Scientist: A phenylalanine juts from a helix in the middle of our site on archaeal cytidylate kinase, facing a 74-residue minibinder.

The target is: MIITISGMPGSGKSTVGRMLARHLKMKYYCIGDMRRKMADDLGMNLAEFNKLGEKEDFTDRQVDEFQEKLGRKEDNFVIVGRTSYHFIPHSVKIFLDVNLEEGARRIFSQKRENENFKSLQDAIESIKLRDESDAKRYLKYYGINIADPKNFDLVIDTTHMPIEKIVDKIAGFVSRERSKDF

The starting binder is: MKKKKKSKKKSSKKKRRALQMMVLRILKPAVMEMFAENLSDDDDDDEYGKERLKDLKEIFKEMLKEFEKEEKKQ

How do they meet?

Colleague: That phenylalanine, the target's F66, lies between two binder helices, touching V31 on the first and L56, I59, F60 and M63 on the second. The first helix also runs past the target's F58, Q62 and M38. All structures and binding effects here are computed, not measured, and may be mistaken.

Scientist: The first trial puts L24F+L27P into the binder's first helix. What happens?

Colleague: Predicted affinity decreases, and no reliable pose emerges. Both leucines originally touch the target's Q62, and L27 also meets its M38 and V63. Proline probably disrupts the helix, though the phenylalanine could contribute. We keep the starting design.

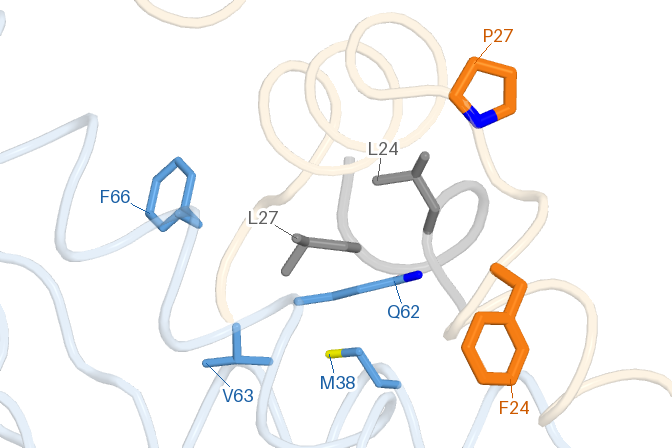
L24F+L27P overlaid on the earlier pose near target M38, Q62 and V63, with old side chains gray, new ones orange and target residues blue. These views use one predicted model apiece and draw its polar contacts as dashes; the text goes by what most predictions agree on, which may be fewer bonds.

Scientist: What about R52F, in the second helix?

Colleague: Predicted affinity increases, making this the current lead. Arginine touches only the target's K27, a like charge. Phenylalanine keeps that contact and adds the target's Y29, L70 and E74, so a ring appears to fill this partly hydrophobic patch better.

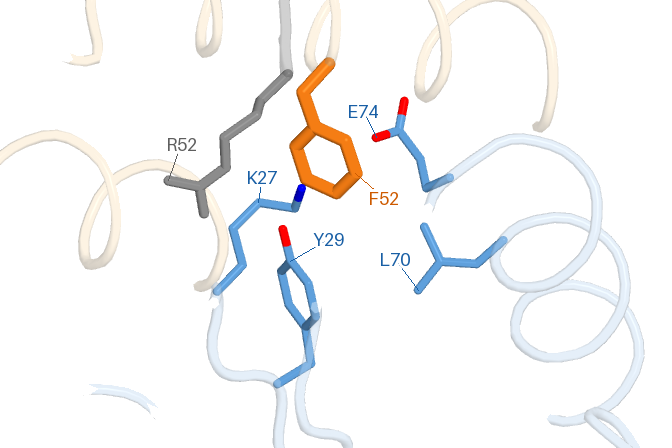
R52F with target K27, Y29, L70 and E74.

Scientist: Next is M34Q+N38S, late in the first helix.

Colleague: Predicted affinity decreases sharply, so both are dropped. In the current lead, binder M34 rests against the target's Y29, C30 and M34, while N38 hydrogen-bonds to the backbone of target Y28. Disturbing both may loosen this end, but the variant has no dependable pose to inspect.

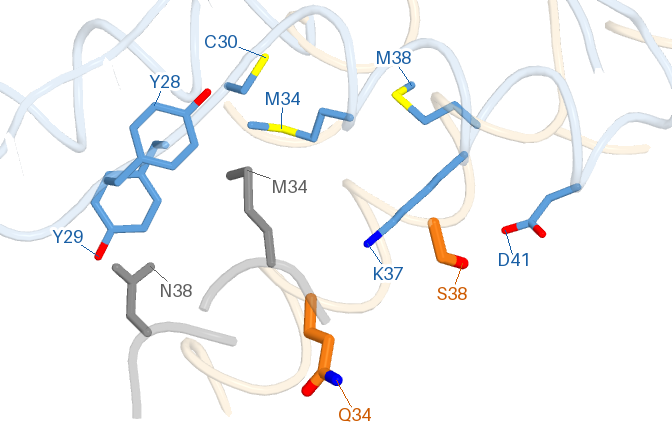
M34Q+N38S overlaid on the earlier pose near target Y28, Y29, C30 and M34.

Scientist: And M34Q+D41E?

Colleague: This pair increases predicted affinity and is carried forward. Glutamine still touches the target's Y29 and M34, and hydrogen-bonds to its C30 backbone. Binder D41 has no steady partner, whereas the longer glutamate forms a salt bridge with target R22. Either gain could outweigh the lost bridge between binder E33 and target K37.

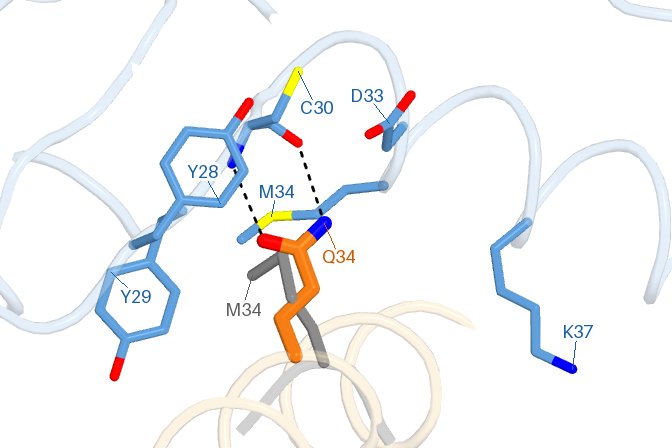
M34Q with target Y29, C30 and M34.

Scientist: How does K5Y+M63L fare?

Colleague: There is a large decrease in predicted affinity, with no trustworthy pose, and the current lead stays. Binder K5 has no steady contact, but M63 lies across the target's Q62, E65, F66 and K69. I suspect branched leucine cannot follow flexible methionine's path, although that mutation isn't isolated.

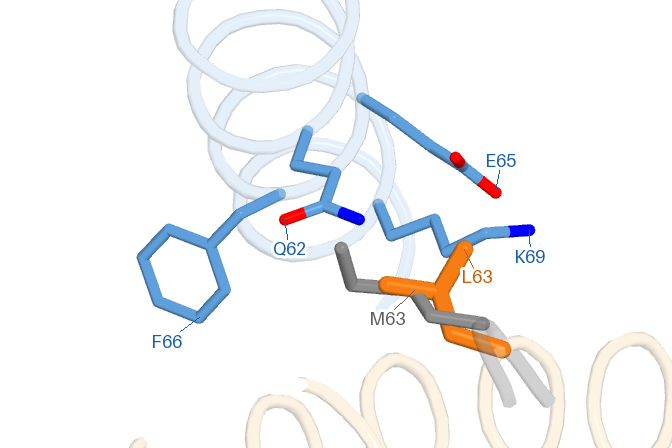
M63L overlaid on the earlier pose near target Q62, E65, F66 and K69.

Scientist: Take V23S+N38S, both in the first helix.

Colleague: Predicted affinity decreases steeply, and we keep neither. Binder V23 touches the target's F49, F58, T59 and Q62, while N38 holds its Y28 backbone. Shrinking both may remove too much support, though the pose is too uncertain to tell.

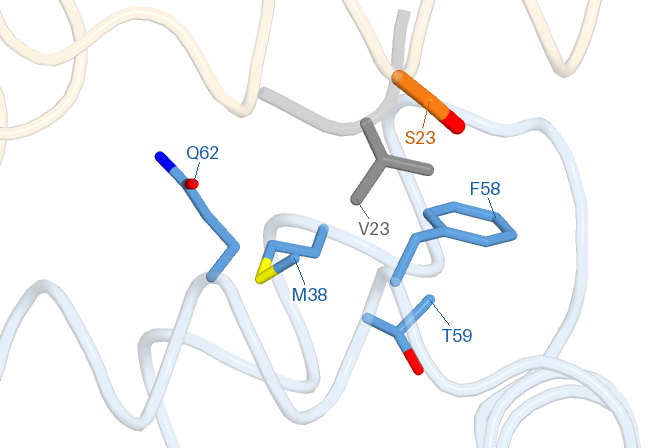
V23S with target F58, T59 and Q62.

Scientist: What does I26A+K57E do?

Colleague: It increases predicted affinity and becomes the current lead. Isoleucine touches the target's M38, D41 and L42; alanine keeps M38 and L42, and binder L27 now reaches target F66. Less bulk may let the helix settle. Binder position 57 has no steady contact either way, but its charge reversal could still matter.

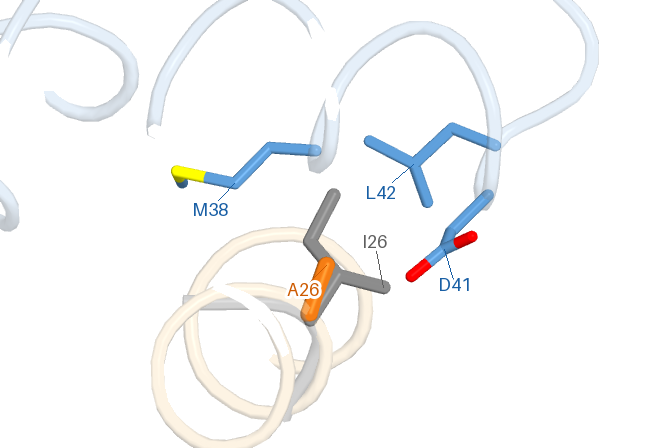
I26A with target M38, D41 and L42.

Scientist: Now V23S+D42T.

Colleague: Predicted affinity increases, and both mutations stay. Serine gives up valine's contacts with the target's F49 and T59, keeps its F58, and hydrogen-bonds to its Q62. Binder N38 also gains a hydrogen bond to target Y29. The new polar contacts may repay the lost packing, though T42, in a binder loop without a steady partner, could help indirectly.

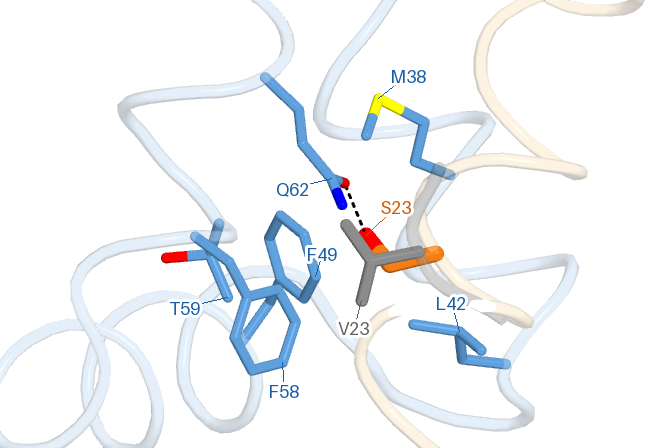
V23S with target F49, F58, T59 and Q62.

Scientist: How about S23A+A26E?

Colleague: Here predicted affinity decreases, so the current lead stands. Alanine loses serine's hydrogen bond to target Q62, and the backbone bonds to it from binder Q20 and L24 disappear too. The new glutamate sits near the target's negatively charged D41. Lost bonds and repulsion are both plausible causes.

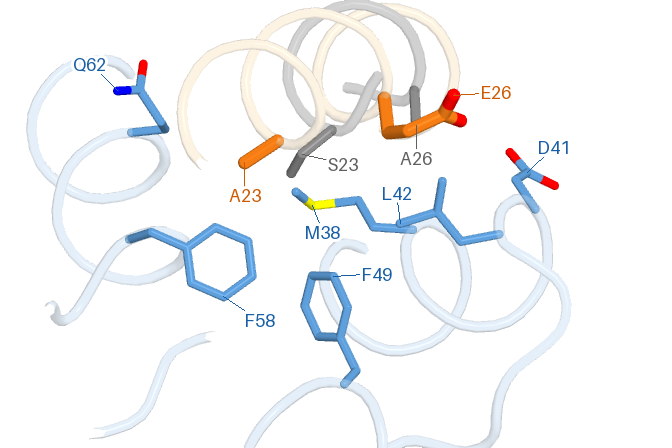
S23A+A26E with target M38, D41, F58 and Q62.

Scientist: The next trial combines S23L+V31L+E41V.

Colleague: Predicted affinity decreases greatly, and none is kept. L23 spreads over the target's M38, L42, F49, F58 and T59, but cannot make serine's bond to its Q62. Binder position 31 keeps the same partners, target M34 and F66, while V41 touches target R22 without a salt bridge. Extra hydrophobic contact apparently fails to replace the polar links.

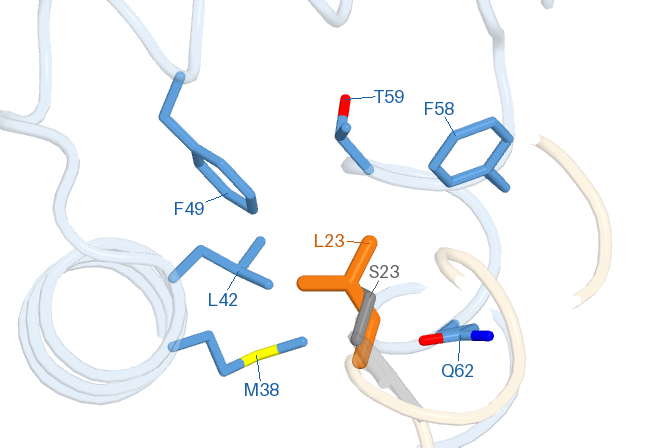
S23L with target M38, L42, F49, F58, T59 and Q62.

Scientist: And L24A+E41V?

Colleague: A large decrease in predicted affinity rules out this pair, which yields no credible pose. Alanine would cover less of target Q62 than leucine does, and valine cannot keep the salt bridge to target R22. Both trials containing E41V fare poorly, but neither isolates it.

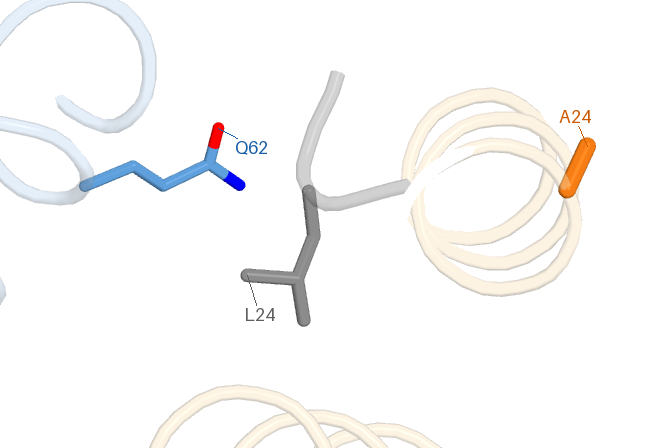
L24A overlaid on the earlier pose beside target Q62.

Scientist: What about S23D alone?

Colleague: Predicted affinity decreases sharply, so serine stays. No reliable pose remains, but serine's place is against the target's F58 and Q62, with hydrophobic residues close by. Burying a charge there is probably costly.

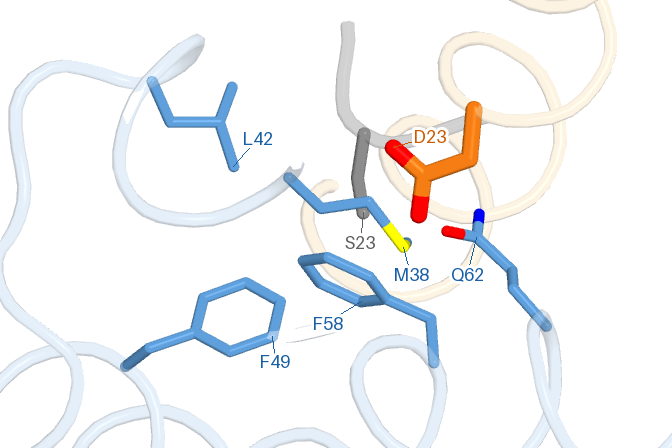
S23D overlaid on the earlier pose near target F49, F58 and Q62.

Scientist: Next, L19N+M63Y, one in each helix.

Colleague: They bring a steep decrease in predicted affinity and are discarded. Binder L19 lies against the target's L52 and F58, which probably suit polar asparagine poorly. Tyrosine may be too rigid for methionine's place beside target F66. With the pose unresolved, both explanations are guesses.

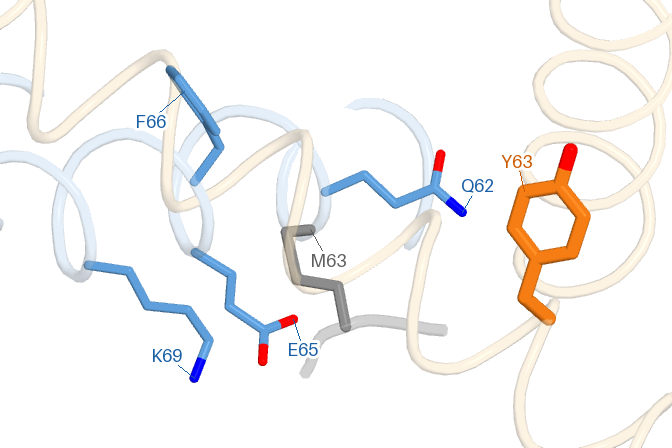
M63Y overlaid on the earlier pose near target Q62, E65, F66 and K69.

Scientist: What comes of F35Y+E62T?

Colleague: Predicted affinity is essentially unchanged, and the current lead stays. Either ring at binder position 35 only grazes target Y29. Threonine loses glutamate's salt bridges to the target's K69 and K73, while binder E58 gains contact with that K73. Those bridges seem dispensable, perhaps because water competes for them.

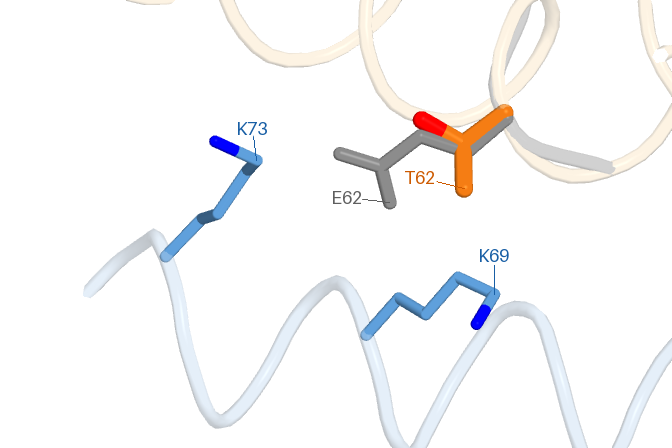
E62T with target K69 and K73.

Scientist: And M63W+E66F, in the second helix?

Colleague: Predicted affinity decreases heavily, so neither is adopted. Tryptophan only brushes the target's Q62 and E65, losing methionine's hold on its F66 and K69. The new phenylalanine finds no steady partner, sacrificing the salt bridge to target K69. Binder L19 loses its contacts too, suggesting that the bulky rings shift the whole binder.

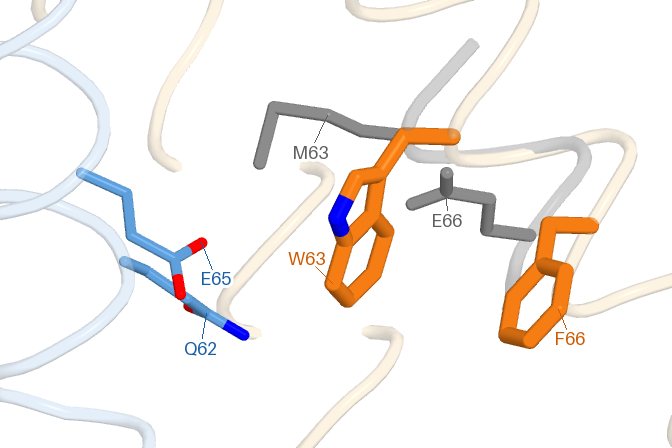
M63W+E66F near target Q62 and E65, with the old binder overlaid on the new pose.

Scientist: Then comes K6H+Q20K+G49N.

Colleague: Predicted affinity increases, giving a new current lead. Binder position 6 has no steady partner before or after. K20 keeps glutamine's contact with target F58 and its backbone bond to target Q62. N49, replacing a glycine without contacts, grazes target K27, which trades a hydrogen bond with binder Y48 for a salt bridge with binder D44. These modest shifts don't clearly explain the gain.

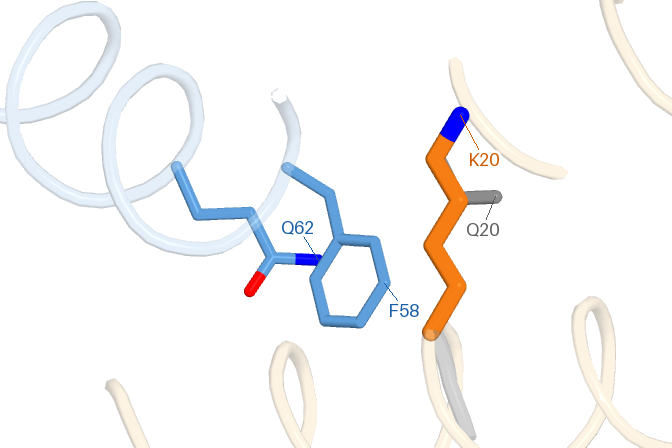
Q20K with target F58 and Q62.

Scientist: What does N38S do by itself?

Colleague: Predicted affinity holds about level, and we retain asparagine. Serine loses some packing against target Y28 but preserves the bond to its backbone and the contact with target K27. The earlier losses involving N38S therefore seem to depend on the accompanying mutations or the surrounding sequence.

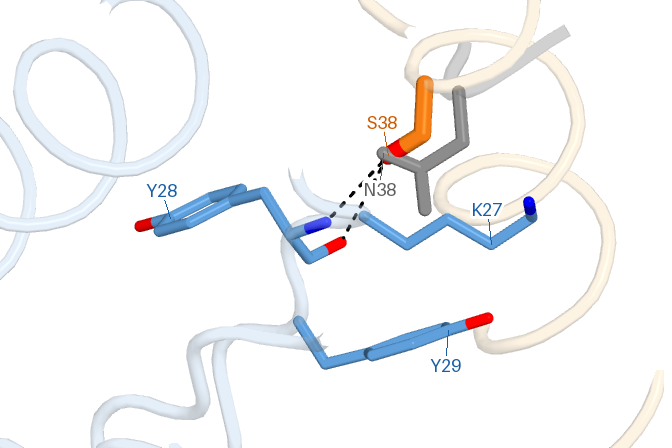
N38S with target K27, Y28 and Y29.

Scientist: And E41Y+F52H+D55Q?

Colleague: There is little change in predicted affinity, so the current lead remains. Tyrosine swaps the salt bridge with target R22 for packing against it and hydrogen bonds to the target's M26 and Y28 backbone. Histidine loses target L70 but hydrogen-bonds to its Y29 and E74. Glutamine removes a like charge beside that E74 and loses contact with target K73. Gains and losses may cancel.

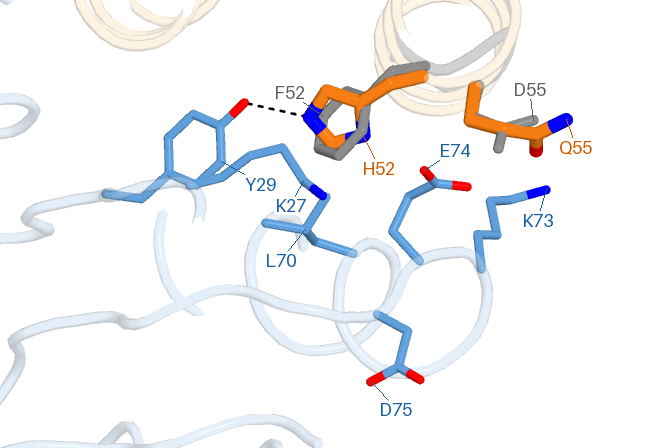
F52H+D55Q with target K27, Y29, L70, K73 and E74.

Scientist: Which design is best overall?

Colleague: The one carrying K6H+Q20K+V23S+I26A+M34Q+D41E+D42T+G49N+R52F+K57E. Its predicted affinity is far above the starting design's, and its modelled interface is confident.

Its sequence is: MKKKKHSKKKSSKKKRRALKMMSLRALKPAVMEQFAENLSETDDDDEYNKEFLKDLEEIFKEMLKEFEKEEKKQ

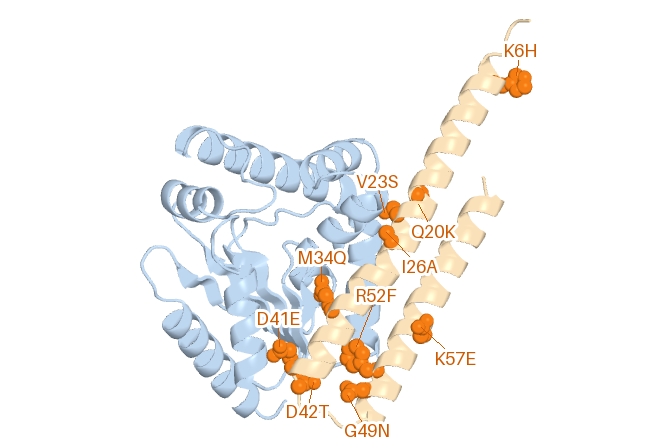
The final complex, with the target pale blue, the binder pale orange and side chains that differ from the start as orange spheres.

Scientist: So what does this target want from a binder?

Colleague: The predictions favor a hydrophobic cradle for target F66, built from binder L27, V31, L56, I59, F60 and M63. Every variant replacing that methionine fares poorly, though always alongside another mutation. Binder L19 covers the target's L52 and F58, and a ring at binder position 52 suits the patch by target Y29, with phenylalanine the best supported choice.

They also favor well-placed polar groups: binder S23 and the backbone at 20 and 24 holding target Q62, binder Q34 and N38 bonding to the target's strand backbone, and a partner for target R22, such as glutamate, at binder position 41. Small alanine suits binder position 26.

Above all, avoid aspartate at binder position 23. The combined mutations also argue against an acid at 26, valine at 41, bulky rings at 63 and proline within the first helix.